A binder for this site on Cas2, a CRISPR-associated endoribonuclease from Gordonia, has to cover a patch of hydrophobic side chains on β-strands while accommodating the acids, amides and backbone groups beside them. Burying the former is generally favorable, but the latter need new partners once they lose contact with water. All structures and outcomes described here are computed predictions, not measurements.

Target sequence: MTARLSRLLVAYDIVDDRRRTRLANILQSFGDRIQFSVFLVDVTDAQEVRMRAKVNAEIDGRVDSVLFCRLGPTATTGSTSITYLGCRRTTTDDTDFVV

Starting minibinder, 94 residues: SMMAFIYYAIELYEKVKGNKAYEKATKENTKKVVKLARKKLGDDIPMELLLLIHLGAAVALIEYYIEQGGKKFKIFSEKELEKVIEKAKKIYNQ

In silico complex, binder last:
Amino acid sequence: MTARLSRLLVAYDIVDDRRRTRLANILQSFGDRIQFSVFLVDVTDAQEVRMRAKVNAEIDGRVDSVLFCRLGPTATTGSTSITYLGCRRTTTDDTDFVV
Amino acid sequence: SMMAFIYYAIELYEKVKGNKAYEKATKENTKKVVKLARKKLGDDIPMELLLLIHLGAAVALIEYYIEQGGKKFKIFSEKELEKVIEKAKKIYNQ
């Protein structure tokens, strides 16, 4: 980790092929694809805000899902390190505060 | 734990970063395992489990690559990918 960057893992499940391709292109501007639908990004706070805004603008929130997982030595403990955009497909455990 | 597995998967990824043969093989294995997972579990798979399935397929492929002396990748059989899904389910349910 650099002193000015945070590392996030971004995973997505996008229903539409064209939206999925455009989302991948957005994320490639922020980091590396490490798996077909998983990116690893190193971003400043400002870049993270822009990244989340671009992702949110691209997805169809009713059917698409995006997961963000904060990594590195400054990561918070527990489930608070994971956040979502779009429809949330997670456990029924209500201790997670995503929405 | 899920976080421990995520960090392990990222550590292994560093061994194949930029390898085009890995990128091709992992793309094909991921398409197969996601299709299989949706067949077995339905279309509404929790995102954490889907992430673990993606990373599980990648980990299995990189481990195979290391076992082969860093020389080749493979496209896994459906049976091998079922094992990936079952491992992901175990991690998810911890």

Helix 3 of the binder lies across the target's Leu9, Ala11, Val38 and Leu67. Helix 1 meets the target's Ile34, Leu40, Cys69 and Leu71, and helix 2 faces its Gln35 and Phe36. Each mutant carries one swap and is compared with the parent, meaning the best design so far.

## Mutant 1: Lys79→Glu

With Lys79→Glu, binding is expected to increase relative to the parent. This position on binder helix 4 makes no lasting contact with the target as either residue. Elsewhere, binder Leu51 gains a contact with target Leu67, but the contacts do not explain how the charge reversal helps. The mutant becomes the parent.

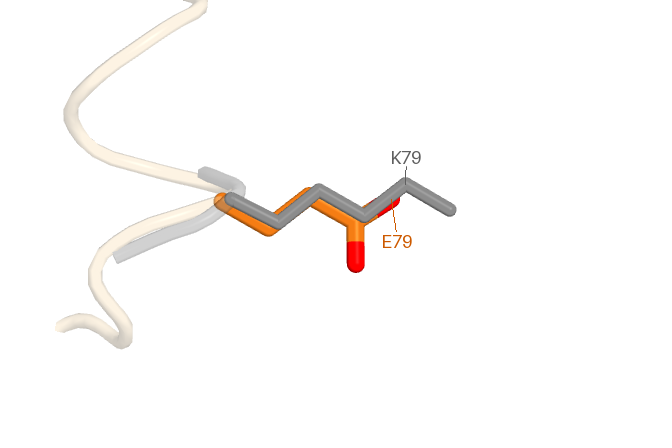
Lys79→Glu, with the old side chain gray and the new one orange; target residues, blue in these close-ups, are here too distant to be drawn. Here and below, any dashes link polar atoms that lie close in one sampled model; the text goes by what most predictions agree on, which may be fewer bonds.

## Mutant 2: Ile10→Arg

Ile10→Arg greatly weakens predicted binding. The isoleucine, on helix 1, rests against target Leu40, whereas the arginine lies against target Ile34 and the whole binder sits differently. A long, charged side chain is probably a poor replacement in a hydrophobic pairing that helps position the helix. The parent keeps Ile10.

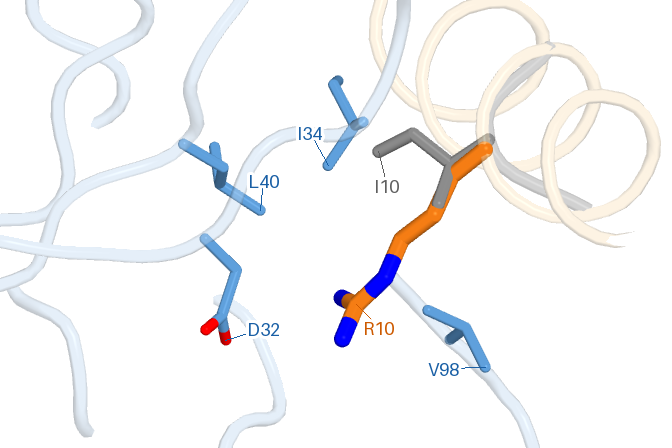
Ile10→Arg, with the old binder laid onto the new pose, beside target Asp32, Ile34, Leu40 and Val98.

## Mutant 3: Lys17→Tyr

The Lys17→Tyr mutant looks like a large step backward in the prediction. From the loop after helix 1, the lysine forms a salt bridge with target Asp32, which the neutral tyrosine only grazes. Binder Thr26 gains a hydrogen bond to target Gln35, while binder Leu51 loses target Ala11. The missing charge pair is a plausible cause, and the swap is discarded.

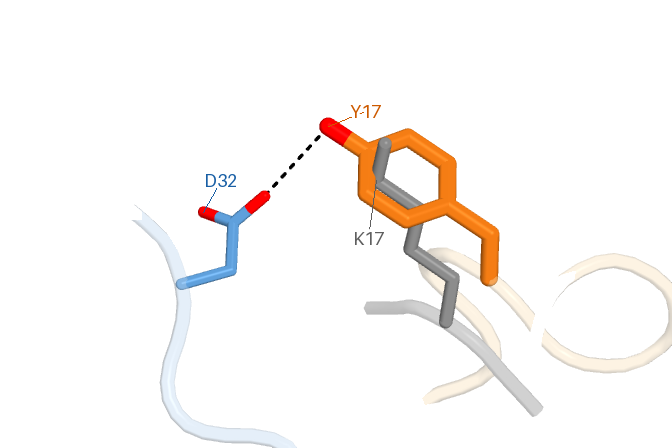
Lys17→Tyr beside target Asp32.

## Mutant 4: Tyr13→Lys

Tyr13→Lys is likely a setback for modelled binding. On helix 1, the lysine retains the tyrosine's contact with target Ile34 and adds a hydrogen bond to its backbone. However, binder Tyr22 loses its own bond to that backbone, binder Lys17 loses its salt bridge, and binder Lys27 leaves target Phe36. These losses seem to outweigh the gains, and Tyr13 stays.

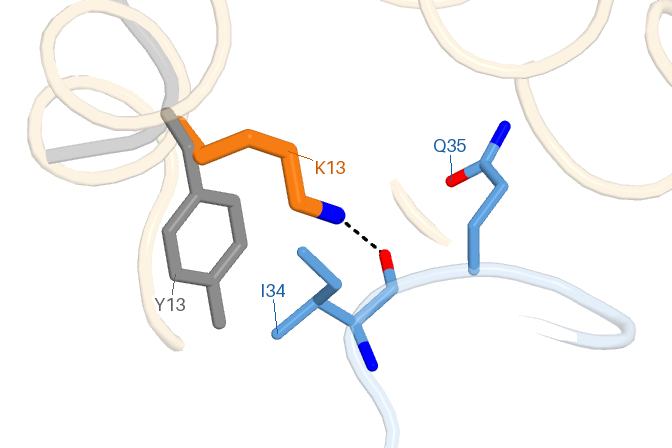
Tyr13→Lys, with the old binder laid onto the new pose, beside target Ile34 and Gln35.

## Mutant 5: Ala58→His

Taken alone, Ala58→His is predicted to make binding far weaker than the parent's. The alanine on helix 3 only brushes target Gln35, and histidine makes fuller contact. Yet binder Leu51 separates from target Ala11 and Val38, and binder Tyr22 loses its hydrogen bond to target Ile34. The ring may be too large to let its neighbors settle. The parent is unchanged.

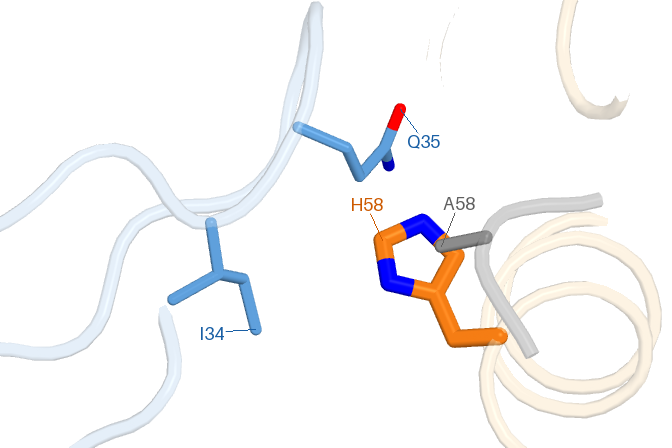
Ala58→His beside target Ile34 and Gln35.

## Mutant 6: Met47→Tyr

With Met47→Tyr, binding is expected to decrease sharply relative to the parent. The methionine, at the start of helix 3, fits against target Ala11, Tyr12, Ser65 and Leu67. Tyrosine adds hydrogen bonds to the target backbone at Ala11, Tyr12 and Asp13, but binder Leu51 loses target Ala11 and Val38, and binder His54 loses target Ser37. Accommodating the rigid ring apparently disturbs the rest of the helix. Met47 is retained.

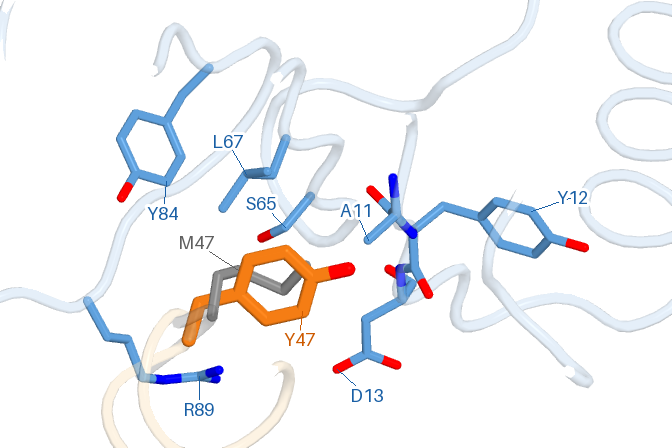
Met47→Tyr among target Ala11, Tyr12, Asp13, Ser65, Leu67, Tyr84 and Arg89.

## Mutant 7: Leu50→Arg

Leu50→Arg weakens computed binding. The leucine on helix 3 lies against target Asp13, and arginine adds a salt bridge to that acid. At the same time, binder Arg38 loses its bridge to the same residue, and binder Leu51 loses target Ala11. The swap appears to trade one charge pair for another at some cost in packing, and it is not kept.

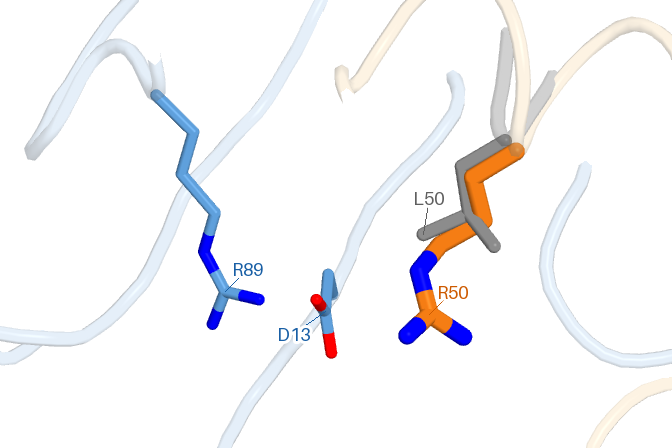
Leu50→Arg beside target Asp13 and Arg89.

## Mutant 8: Leu55→Trp

As modelled, Leu55→Trp looks like a major step backward. The leucine on helix 3 touches target Val38, while tryptophan reaches target Leu9, Ile34 and Gln35 instead. Binder Tyr22, Lys27 and Leu51 lose their respective contacts with target Ile34, Phe36 and Val38. The bulky indole probably crowds an already occupied space, so the parent stands.

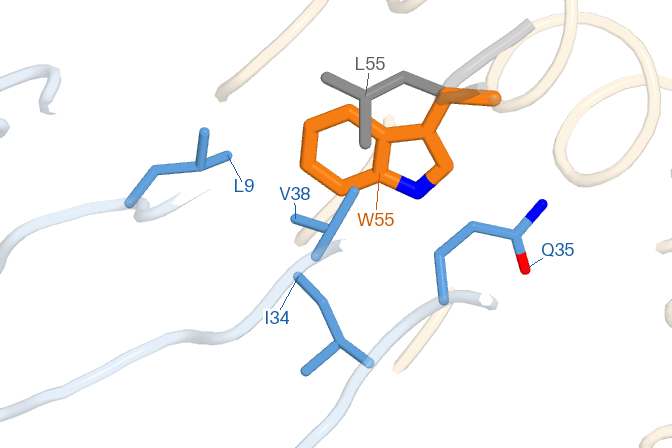
Leu55→Trp among target Leu9, Ile34, Gln35 and Val38.

## Mutant 9: His54→Ala

His54→Ala is likely a setback for predicted affinity. From helix 3, the histidine spans target Gln35, Ser37 and Val38. Alanine keeps only Gln35, to which its backbone forms a hydrogen bond. New contacts appear elsewhere, including binder Ala58 against target Gln35, but a methyl group may offer too little to this partly polar surface. The swap is dropped.

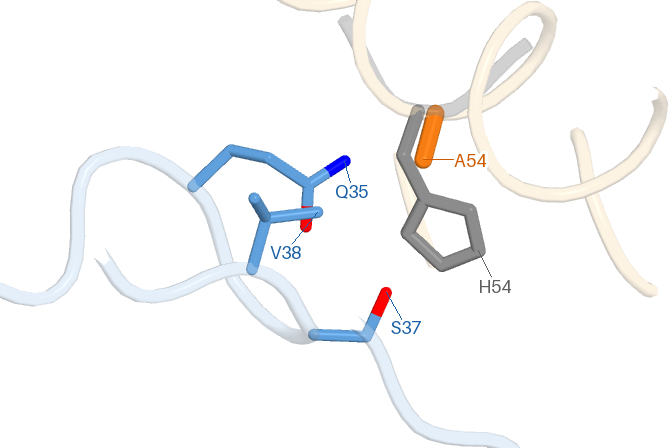
His54→Ala beside target Gln35, Ser37 and Val38.

## Mutant 10: Pro46→Trp

By prediction, the Pro46→Trp mutant may well bind less tightly than the parent. The proline, in the loop before helix 3, scarcely reaches target Arg89. Tryptophan leans on that arginine, but binder Leu51 and His54 lose target Ala11 and Ser37, respectively. Proline's restricted backbone may help set the path of the helix, or the indole may displace it. Pro46 remains.

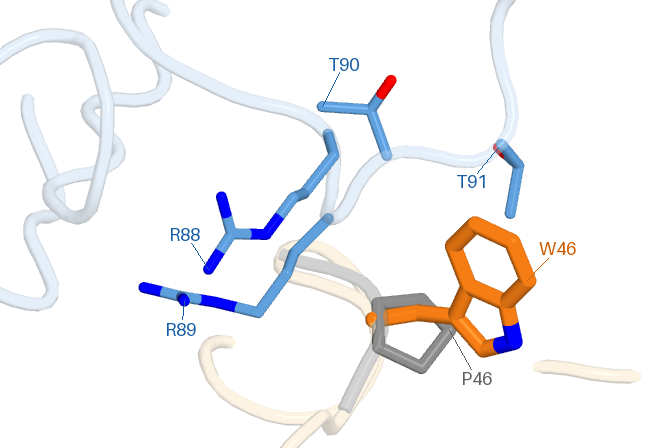
Pro46→Trp beside target Arg88, Arg89, Thr90 and Thr91.

## Mutant 11: Lys17→Asn

With Lys17→Asn, binding is expected to fall below the parent's. The short, neutral asparagine gives up the loop's salt bridge to target Asp32 and finds no stable partner. Binder Tyr22 also loses its hydrogen bond to target Ile34. Since both tyrosine and asparagine do worse here, lysine's charge and reach seem to matter. The parent keeps it.

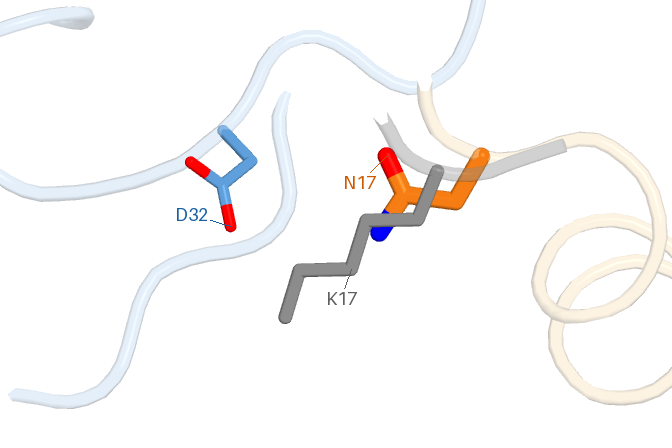
Lys17→Asn beside target Asp32.

## Mutant 12: His54→Asn

His54→Asn improves predicted binding. On helix 3, asparagine stays against target Gln35 while releasing target Ser37 and Val38. Binder Tyr13 now meets target Arg33 and binder Ala58 meets target Gln35, although binder Leu51 leaves target Leu67. Alanine was also smaller than histidine and did worse, which suggests that the position suits a side chain both compact and polar. This mutant, carrying Glu79 and Asn54, becomes the parent.

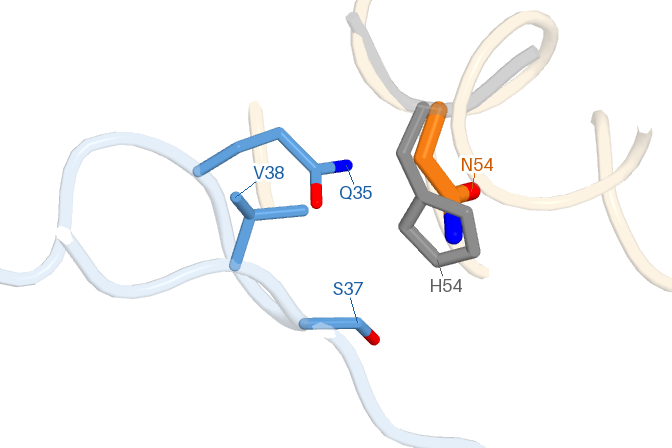
His54→Asn beside target Gln35, Ser37 and Val38.

## Mutant 13: Leu50→Lys

The Leu50→Lys mutant looks like a step backward in computed binding. Lysine replaces the leucine's packing against target Asp13 with a salt bridge. Meanwhile, binder Tyr13, Met47 and Ala58 lose target Arg33, Ser65 and Gln35, respectively. As with arginine, a positive charge on this part of helix 3 may add little because binder Arg38 is already available to the acid. Leu50 stays.

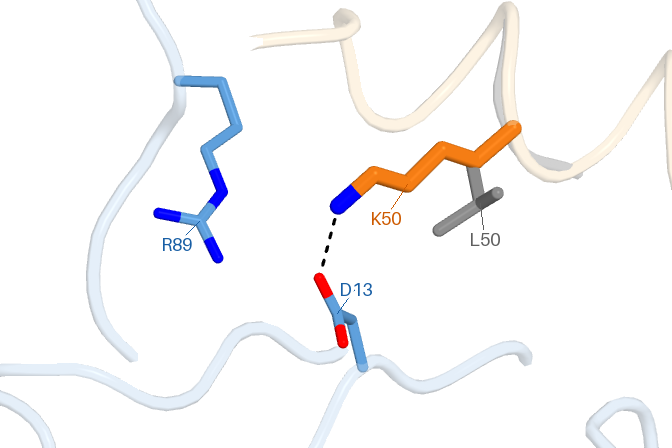
Leu50→Lys beside target Asp13 and Arg89.

## Mutant 14: Lys27→Leu

Lys27→Leu is likely a setback, according to the prediction. Both side chains reach from helix 2 to target Phe36, since lysine's methylene chain can also lie against a ring. The backbone of binder Asn54 gains a hydrogen bond to target Gln35, and binder Tyr13 loses target Arg33. These changes do not clearly explain the result. The parent is retained.

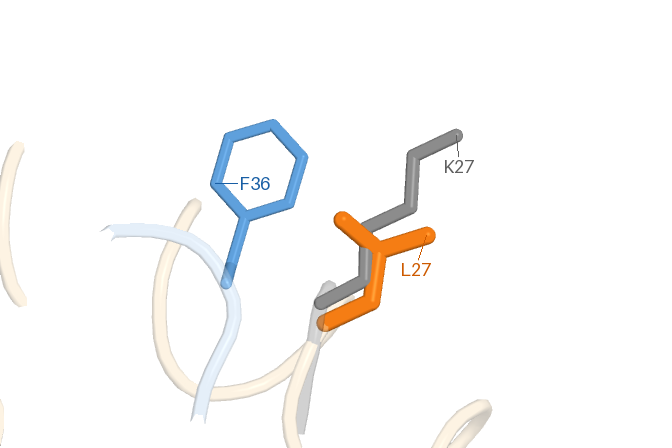
Lys27→Leu beside target Phe36.

## Mutant 15: Thr26→Asp

As modelled, the Thr26→Asp mutant may well bind more tightly than the parent. The threonine on helix 2 only skims target Gln35 and Phe36. Aspartate settles against that glutamine and hydrogen-bonds both to it and to the Phe36 backbone, with no contacts lost elsewhere. A carboxylate is a strong hydrogen-bond acceptor, and it seems well placed for the donors here. Asp26 joins Glu79 and Asn54 in the new parent.

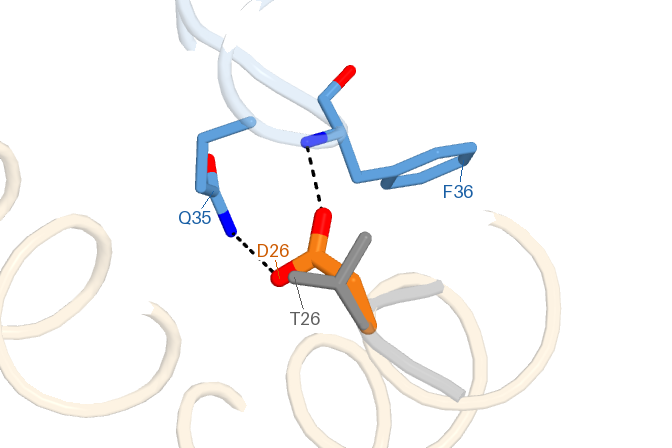
Thr26→Asp beside target Gln35 and Phe36.

## Mutant 16: Lys27→Met

With Lys27→Met, binding is expected to stay about level with the parent's. Methionine preserves the contact between helix 2 and target Phe36, so the positive charge appears dispensable. A flexible, unbranched chain may suit the ring better than leucine does, although leucine was tested in a parent without Asp26. The swap is not carried forward.

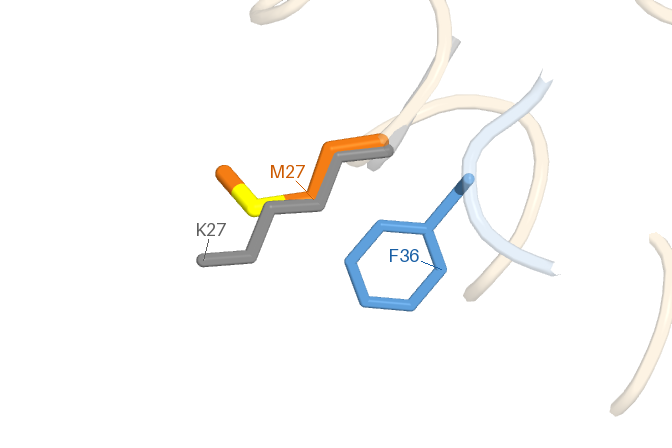
Lys27→Met beside target Phe36.

## Mutant 17: Met47→Ile

Met47→Ile has little effect on predicted binding. In this parent, the methionine contacts target Tyr12, Asp13, Ser65, Leu67 and Arg89, with a main-chain hydrogen bond to the last. Isoleucine exchanges Asp13 and Arg89 for target Val66 and Tyr84. Binder Ile45 loses its backbone bond to target Arg89, while binder Asp44 and Glu48 gain salt bridges to target Arg89 and Arg88, respectively. The changes seem to cancel, and the parent stands.

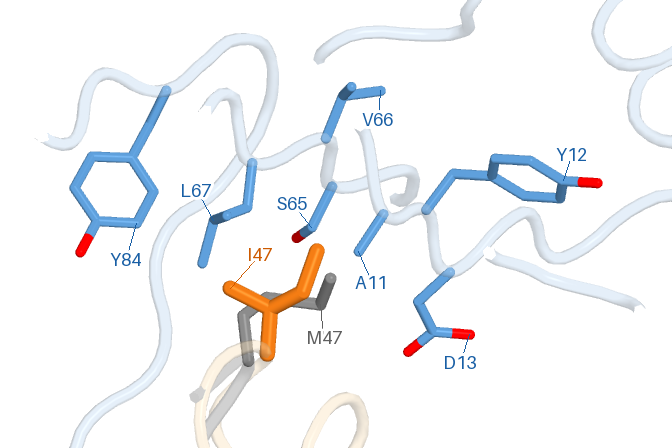
Met47→Ile among target Ala11, Tyr12, Asp13, Ser65, Val66, Leu67 and Tyr84.

## Mutant 18: Asp44→Gln

The Asp44→Gln mutant looks like a wash in the prediction. From the loop before helix 3, either residue makes only glancing contact with target Arg89. The aspartate has no steady salt bridge in this parent, so removing its charge presumably costs little. Asp44 is kept.

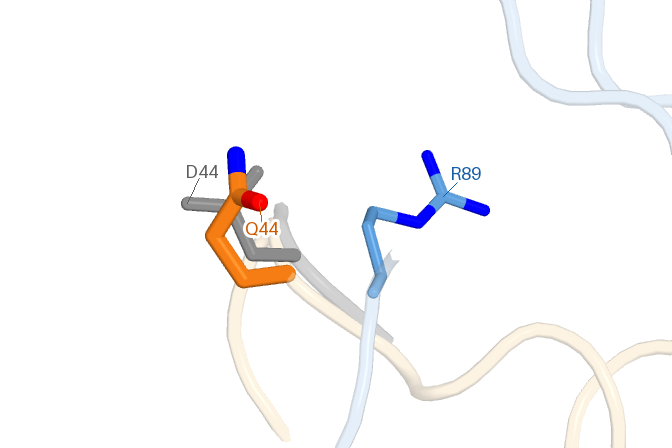
Asp44→Gln beside target Arg89.

## Mutant 19: Met47→Pro

Met47→Pro is likely a wash for modelled binding. In place of methionine's broad footprint, proline touches just target Leu67 and Tyr84, and the backbone bonds from binder positions 45 and 47 to target Arg89 disappear. Proline is often comfortable at the start of a helix, which may offset the losses. Like isoleucine, it also avoids tyrosine's bulk. The parent is unchanged.

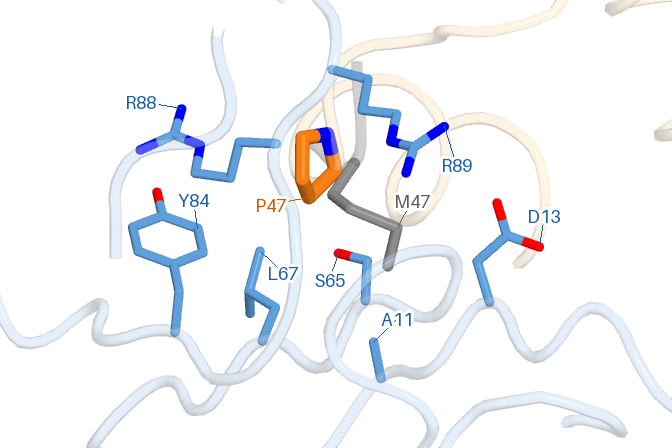
Met47→Pro among target Ala11, Asp13, Ser65, Leu67, Tyr84, Arg88 and Arg89.

## The resulting design

The best design combines Thr26→Asp, His54→Asn and Lys79→Glu. It is predicted to bind far better than the starting minibinder, and its interface is modelled with confidence.

Final sequence: SMMAFIYYAIELYEKVKGNKAYEKADKENTKKVVKLARKKLGDDIPMELLLLINLGAAVALIEYYIEQGGKKFKIFSEEELEKVIEKAKKIYNQ

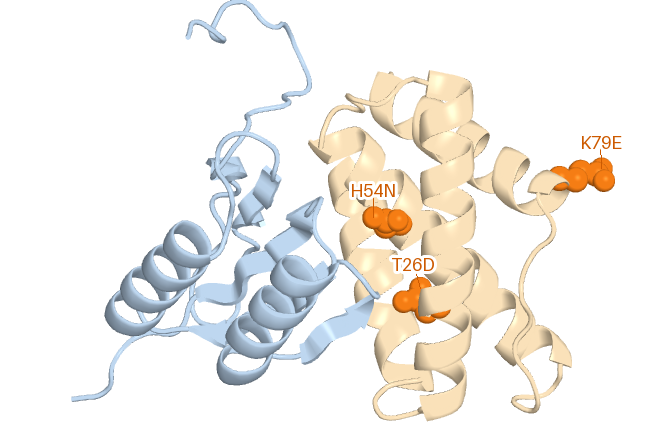
The whole final complex, with the target pale blue, the binder pale orange and the side chains that differ from the start as orange spheres.

## What the target wants from a binder

The predictions favor moderately sized aliphatic side chains over the target's strands: binder Ile10 against target Leu40, binder Leu51 against target Leu9, Ala11 and Val38, and binder Leu55 against target Val38. Leu51 itself is never swapped, so its importance is inferred from its contacts. Binder position 47 accepts methionine, isoleucine or proline, and position 27 accepts lysine or methionine against target Phe36.

Along the target's stretch from Asp32 to Phe36, they favor well-placed polar partners. On the binder, these are the positive charge of Lys17, the hydrogen-bonding Tyr13 and Tyr22, the carboxylate of Asp26 and the compact amide of Asn54. Target Asp13 is best served, among the variants tried, by binder Arg38 with a neutral Leu50 alongside. Binder Glu79 is also favored, for no evident reason at the interface.

The predictions disfavor large rings at binder positions 46, 47, 55 and 58, positive charges at 10, 13 and 50, neutral replacements at 17, leucine at 27 and alanine at 54. A new hydrogen bond or salt bridge appears most useful when it leaves the surrounding contacts in place.